Scientist: The target is a bacterial protein-tyrosine-phosphatase: MHMTQPIRVLFVCLGNICRSPLAEAVFRHQVRERGLEGRIEIDSAGTSGYHRGSPPDRRSSETARRRGIELTGRSRSVVADDLNRFDYVIAMDAENEGALRDLLRASGGSARVHRLREWDPQPGDGDVPDPYYGGPRGFEDVHDIVERASAAFLDHVVREHGLHA

The starting minibinder is: RPRTPEEAEELLREGFALPTRLLNAYWDEGDFDALGAVGREFKEYLRRAKEDPGVIFEFIRKHQ

The predicted pose of the binder on its target:
């Protein structure tokens, strides 16, 4: 009897402190709410090492906590092996996507590289904006975008892979 | 000036430490006008740093 492997999802932004840790935590919450923890594995990483080893950005963590979401983990850089291990590698913006596609070509991996907002019913310019340089409104806006787009992405994953609670 | 991609990355990582502290301090004080001003300023330095990473030290020196 072969055991079914979980679907592996990696969220990626530039620094892995604001956007991708939030996407990881929000998506994990949504997966848990649907009873799918055993079917989906989730992680996050950055296209840079600018913040390597740092916990999630305190401002992002505070914004998320007010909405019942706990951010965890420490910043790491995406590596070529990620493009072989993960089924979905999900970029926050077009620059992240470009870097990931370059890495995919170099690695020969099989991951599906997409931007998160491809599933956003309100797609805007297709990017999850980088809130690092701004105030609370930017972090609230990012949280709203990520919640909405991640829910739609989860619907896609469930349908595409026939997942059931 | 960095000689390798690794040196350039380390220079930029060190350069992010100060703006992170400033942004957090203004956030804690609720001084969102000052936060916005520093944020816009640092974003401009980062735009310039794409071609010359050393400009981050101008930002650091200005705010020490």
């Amino acid at each position: 009897m072969h055991m079914t492997q979980p679907i592996r999802v990696l969220f990626v932004c530039l620094g892995n402190i604001c956007r991708s840790p939030l996407a990881e935590a929000v998506f994990r919450h949504q997966v848990r709410e649907r009873g799918l923890e055993g079917r989906i594995e989730i992680d996050s990483a950055g296209t840079s090492g600018y913040h390597r080893g740092s916990p999630p950005d305190r401002r992002s963590s505070e914004t998320a906590r007010r909405r019942g979401i706990e951010l965890t983990g420490r910043s790491r850089s995406v590596v070529a092996d990620d493009l072989n291990r993960f089924d979905y590698v999900i970029a926050m913006d077009a620059e992240n996507e470009g870097a990931l596609r370059d890495l995919l070509r170099a690695s020969g991996g099989s991951a599906r590289v997409h931007r998160l907002r491809e599933w956003d019913p309100q797609p805007g310019d297709g990017d999850v904006p980088d809130p690092y340089y701004g105030g609370p409104r930017g972090f609230e806006d990012v949280h709203d975008i990520v919640e909405r787009a991640s829910a739609a992405f989860l619907d896609h994953v469930v349908r595409e892979h026939g997942l059931h609670a | 000036r960095p000689r390798t991609p690794e040196e350039a990355e380390e220079l930029l990582r060190e350069g992010f430490a100060l703006p992170t502290r400033l942004l957090n301090a203004y956030w804690d004080e609720g001084d969102f006008d000052a936060l916005g001003a520093v944020g816009r300023e640092f974003k401009e330095y980062l735009r310039r740093a794409k071609e010359d990473p050393g400009v981050i030290f101008e930002f650091i020196r200005k705010h020490q």

Colleague: All structures and binding effects here are computed estimates, untested by experiment.

Scientist: The binder's Asp28, in helix 1, forms a salt bridge with target Arg58. Could p.Asp28Asn cost the binder some of its grip?

Colleague: Yes, the predicted grip loosens sharply, so the starting design remains our template, the best so far. The variant has no reliable bound pose. Asparagine is similar in size but neutral, which suggests the charge matters.

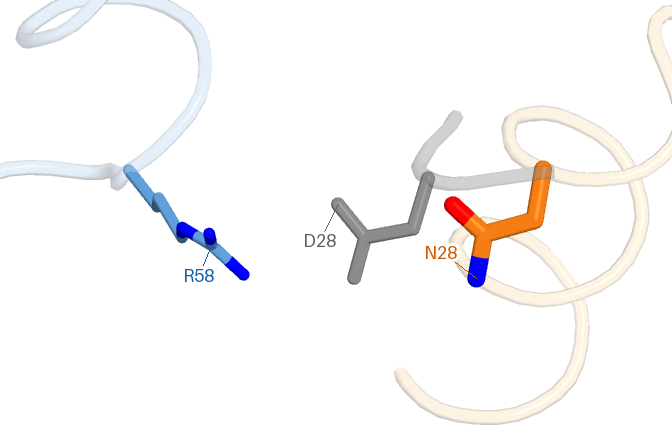
The p.Asp28Asn edit, with the old side chain gray, the new one orange and target Arg58 blue. Dashes in these pictures mark polar contacts in a single prediction; only those that persist from model to model count as bonds in the text.

Scientist: Binder Thr20, in helix 1, hydrogen-bonds to target Tyr132. Rate p.Thr20Asp as positive, negative or null for affinity.

Colleague: Positive, the prediction says, and this becomes the template. Asp20 also bonds to that tyrosine, and its carboxylate may be a stronger acceptor than threonine's hydroxyl.

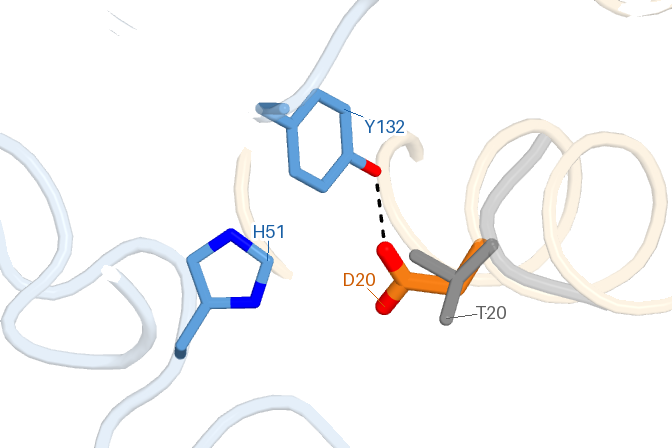
The p.Thr20Asp edit beside target His51 and Tyr132.

Scientist: Binder Leu12, in helix 1, rests against target Tyr50. Does p.Leu12Tyr hurt or help binding?

Colleague: It hurts predicted binding, so leucine stays. The new ring still meets target Tyr50. Binder Arg13 gains a hydrogen bond to target Arg52's backbone and binder Leu23 touches target Arg59, while binder Glu9 stops packing against target Gly49. These shifts don't clearly explain the loss.

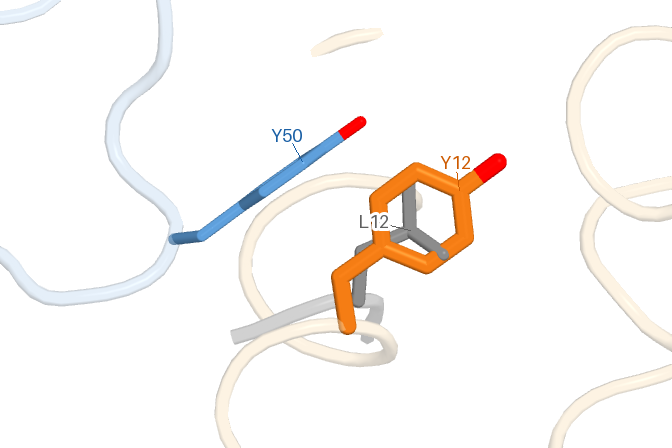
The p.Leu12Tyr edit beside target Tyr50.

Scientist: In helix 2, binder Lys43 lies against target Tyr133. Gain, loss or no change from p.Lys43Gln?

Colleague: A predicted loss, and the template stands. No dependable pose emerges, but lysine's long chain and positive charge may suit the aromatic ring better than a shorter, neutral amide.

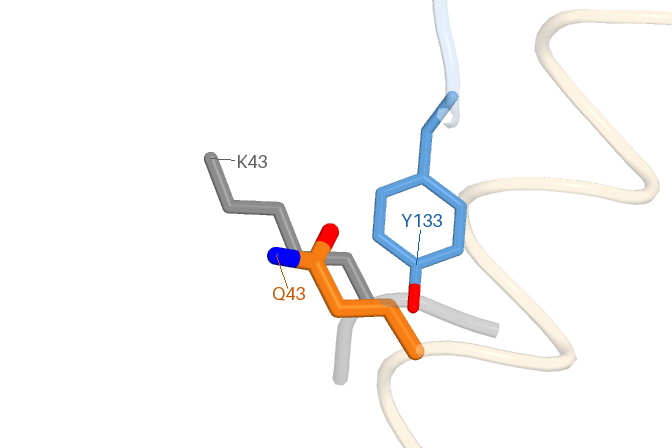
The p.Lys43Gln edit beside target Tyr133.

Scientist: Binder Ala17, in helix 1, has no consistent contact with the target. Could p.Ala17Asn cost some grip?

Colleague: Yes, the modelled grip loosens, so alanine stays. The variant's placement is uncertain, and contacts offer no explanation. Asparagine favors helices less than alanine and may unsettle this one.

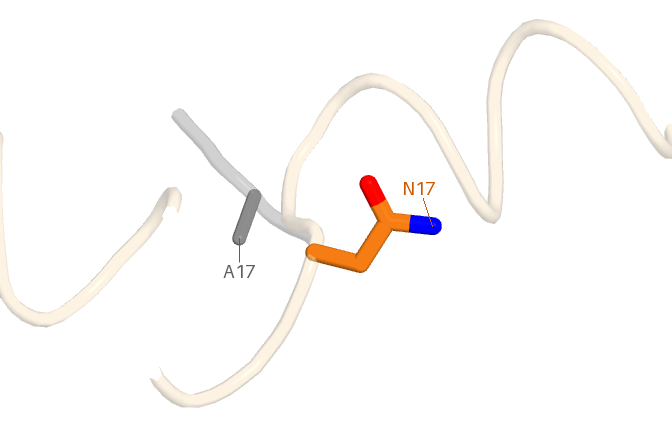
The p.Ala17Asn edit, with no target residue near enough to draw.

Scientist: Binder Phe16, in helix 1, nestles against target Tyr50, His51 and Tyr132. Is p.Phe16Tyr positive, negative or null for affinity?

Colleague: Negative, by prediction, and the edit is dropped. The binder cannot be placed with confidence. Perhaps the added hydroxyl crowds this aromatic cluster or is buried without a partner.

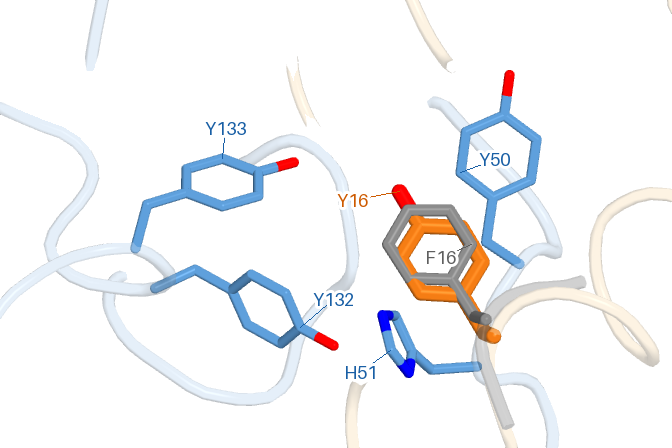
The p.Phe16Tyr edit among target Tyr50, His51, Tyr132 and Tyr133.

Scientist: The template's Asp20 hydrogen-bonds to target Tyr132. Say whether p.Asp20Ala hurts or helps.

Colleague: It hurts predicted binding badly, so aspartate stays. There is no trustworthy pose to inspect. Alanine cannot make the side-chain hydrogen bond open to both threonine and aspartate, which probably accounts for the drop.

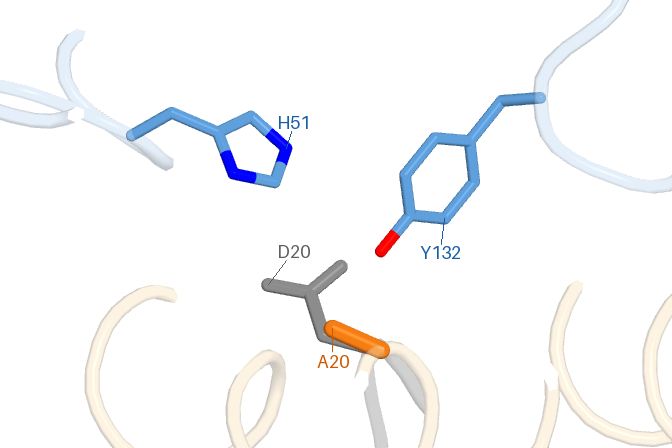
The p.Asp20Ala edit beside target His51 and Tyr132.

Scientist: Binder Leu35, in helix 2, sits against target Gly134. Gain, loss or no change from p.Leu35Glu?

Colleague: A large computed loss, so the template keeps leucine. The variant finds no convincing pose. Glycine leaves the loop backbone open to close packing, and a charged glutamate would likely pay heavily for shedding water there.

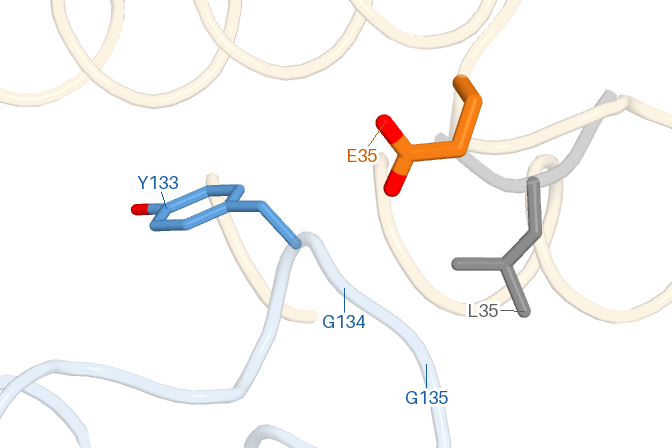
The p.Leu35Glu variant laid onto the template's pose, beside target Tyr133, Gly134 and Gly135.

Scientist: Binder Phe42, in helix 2, contacts target Tyr132 and Tyr133. Could p.Phe42Trp cost some grip?

Colleague: No, the predicted grip tightens, and this is the new template. Trp42 leans on target Tyr133, and binder Arg13 gains a hydrogen bond to target Arg52's backbone. The broader indole ring may cover the tyrosine more fully.

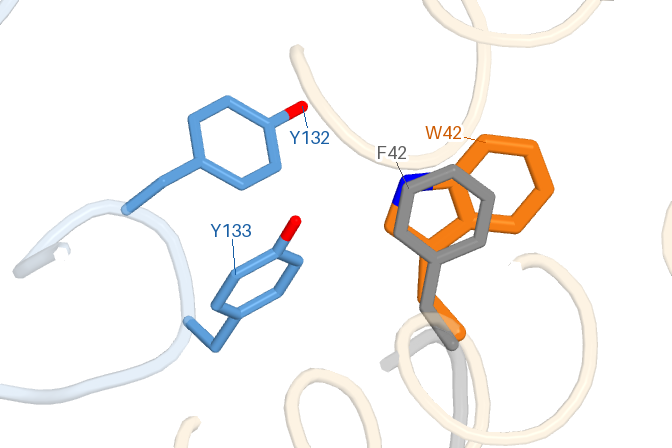
The p.Phe42Trp edit beside target Tyr132 and Tyr133.

Scientist: Binder Pro19, within helix 1, only grazes target Tyr132. Rate p.Pro19Ala as positive, negative or null.

Colleague: Strongly positive for predicted affinity, and the edit joins the template. Ala19 makes similarly faint contact, and binder Glu9 loses its hydrogen bond to target Gly49's backbone, so contacts don't explain the gain. Proline lacks the backbone amide hydrogen that helices rely on, so alanine may steady the segment carrying binder Phe16 and Asp20.

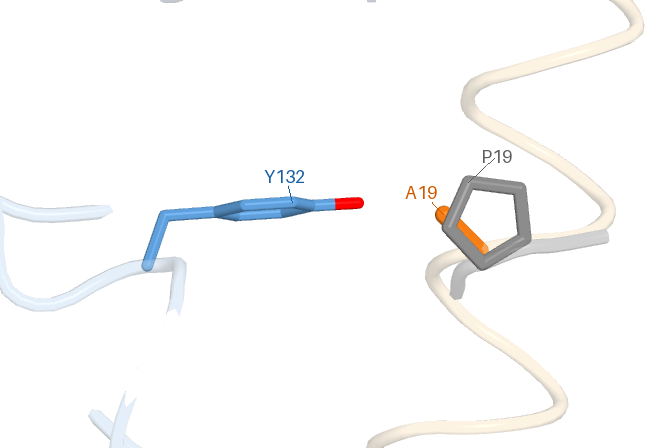
The p.Pro19Ala edit beside target Tyr132.

Scientist: In this template, Leu12 still touches target Tyr50. Does p.Leu12Tyr hurt or help here?

Colleague: Neither: predicted binding is about the same, and leucine stays. Tyrosine keeps that contact, but packing is lost between binder Glu9 and target Tyr50, and between binder Trp42 and target Tyr132, a contact this template has. The larger ring seems to offer no net advantage in either setting, and its cost appears to depend on the surrounding sequence.

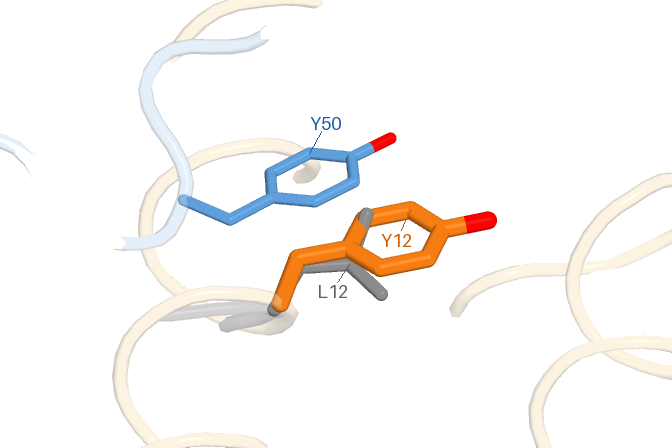
The p.Leu12Tyr edit on the updated template, beside target Tyr50.

Scientist: Binder Asp20 now packs against target Tyr132 and hydrogen-bonds to it, including through backbone. Gain, loss or no change from p.Asp20Tyr?

Colleague: A large predicted loss, so aspartate is retained. Tyr20 touches target Asp57 and Tyr132 and bonds to target Arg58's backbone, but the hydrogen bonds to Tyr132 vanish, and binder Leu23 leaves target Arg59. This position seems to need a compact polar group, and new contacts elsewhere don't compensate.

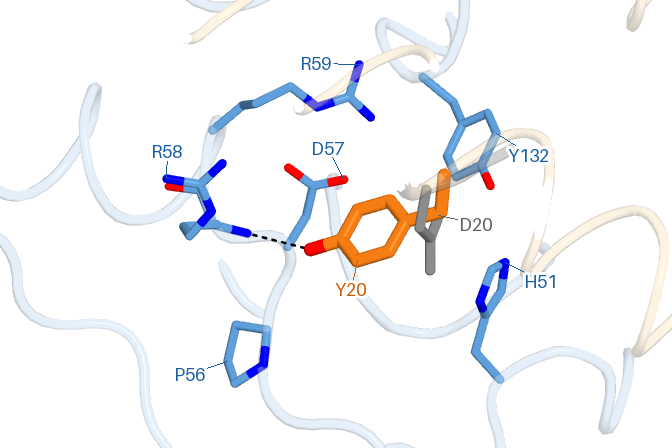
The p.Asp20Tyr edit among target His51, Pro56, Asp57, Arg58, Arg59 and Tyr132.

Scientist: Binder Tyr26, in helix 1, makes no lasting target contact. Could p.Tyr26Leu cost some grip?

Colleague: No, the modelled grip stays about as before, and the template is unchanged. Leu26 doesn't engage the target either, though binder Leu23 loses touch with target Arg59. The position probably contributes little directly.

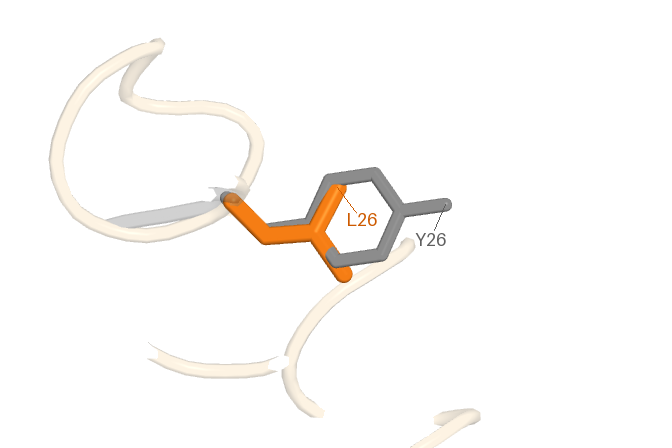
The p.Tyr26Leu edit, with no target residue close enough to show.

Scientist: Binder Leu35 lies against target Gly134. Rate p.Leu35Ala as positive, negative or null.

Colleague: Strongly negative for expected affinity, so leucine stays. Ala35 has no stable contact with the target. Taken with the glutamate variant, this suggests the position needs both reach and nonpolar character.

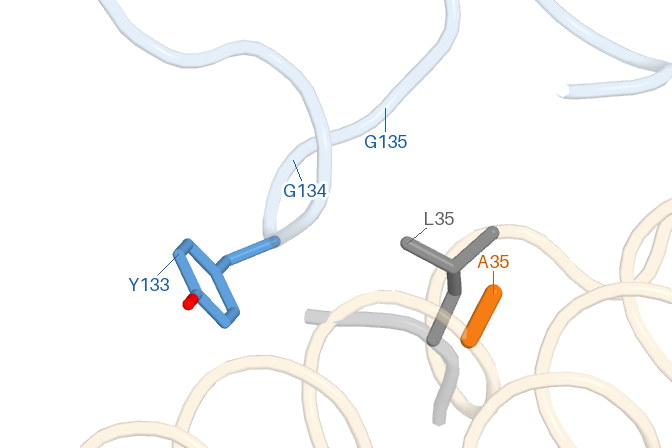
The p.Leu35Ala edit beside target Tyr133, Gly134 and Gly135.

Scientist: Binder Trp27, in helix 1, fits against target Arg59, Gly135, Pro136 and Phe139 and hydrogen-bonds to target Glu62. Say whether p.Trp27Ser hurts or helps.

Colleague: It hurts computed binding severely and is discarded. Of those partners, Ser27 keeps only Arg59, although binder Asp20 gains a hydrogen bond to target His51. Serine presumably leaves empty the space where the indole supplies both a broad surface and a hydrogen-bond donor.

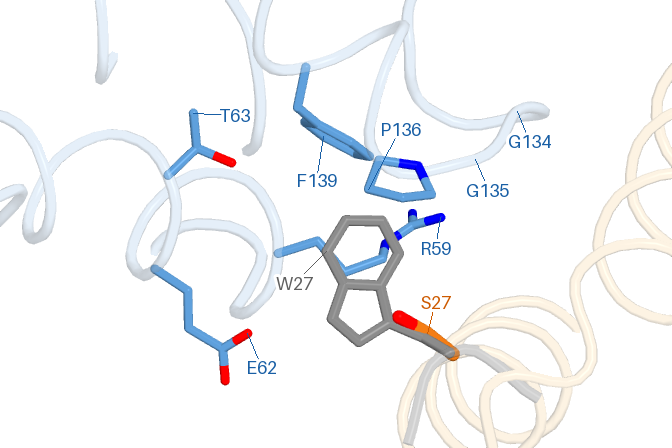
The p.Trp27Ser edit among target residues including Arg59, Glu62, Gly135, Pro136 and Phe139.

Scientist: Binder Gly39, in helix 2, just brushes target Tyr133. Gain, loss or no change from p.Gly39Ala?

Colleague: A large predicted loss, so glycine stays. Ala39 presses on target Tyr133, while binder Trp42 loses contact with target Tyr132 and binder Glu9 with target Tyr50. Even a methyl group may be enough to keep the binder from seating closely.

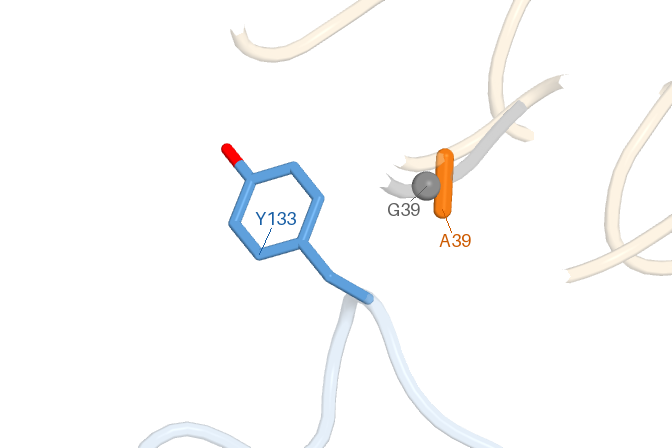
The p.Gly39Ala edit beside target Tyr133.

Scientist: Which design is best overall?

Colleague: The template carrying p.Thr20Asp, p.Phe42Trp and p.Pro19Ala. It is predicted to bind far better than the start, with a confidently modelled interface. Its sequence is: RPRTPEEAEELLREGFALADRLLNAYWDEGDFDALGAVGREWKEYLRRAKEDPGVIFEFIRKHQ

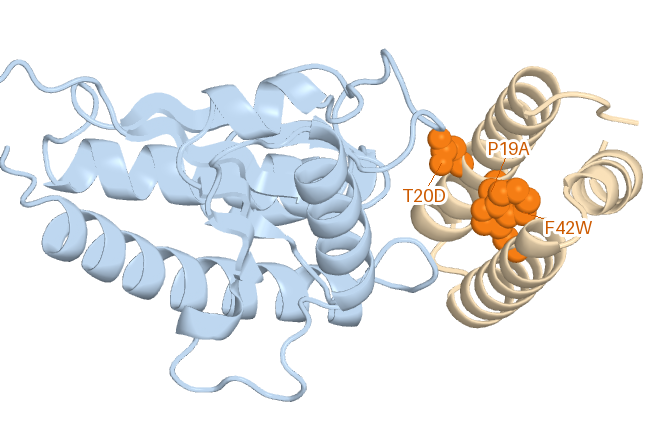
The whole final complex, with the target pale blue, the binder pale orange and the side chains changed from the start as orange spheres.

Scientist: What does this target want from a binder?

Colleague: The predictions favor aromatic and nonpolar packing around the target's loop tyrosines. Binder Leu12 meets target Tyr50, binder Phe16 fits against target Tyr50, His51 and Tyr132, and binder Trp42, Lys43 and Leu46 cover target Tyr133, with binder Gly39 apparently leaving room for that ring. Binder Trp27 spans from target Arg59 and Glu62 to Pro136 and Phe139, while binder Leu35 reaches target Gly134.

They also favor well-placed polar groups: a compact hydrogen-bonding residue at binder position 20 for target Tyr132, aspartate being the best tried, and a negative charge at binder position 28 for target Arg58. Helix-friendly alanine is preferred at binder positions 17 and 19.

In the binder, they argue against shrinking Trp27, shortening or charging Leu35, neutralizing Asp28 or Lys43, adding a hydroxyl to Phe16, making position 20 bulky or nonpolar, and giving Gly39 a side chain.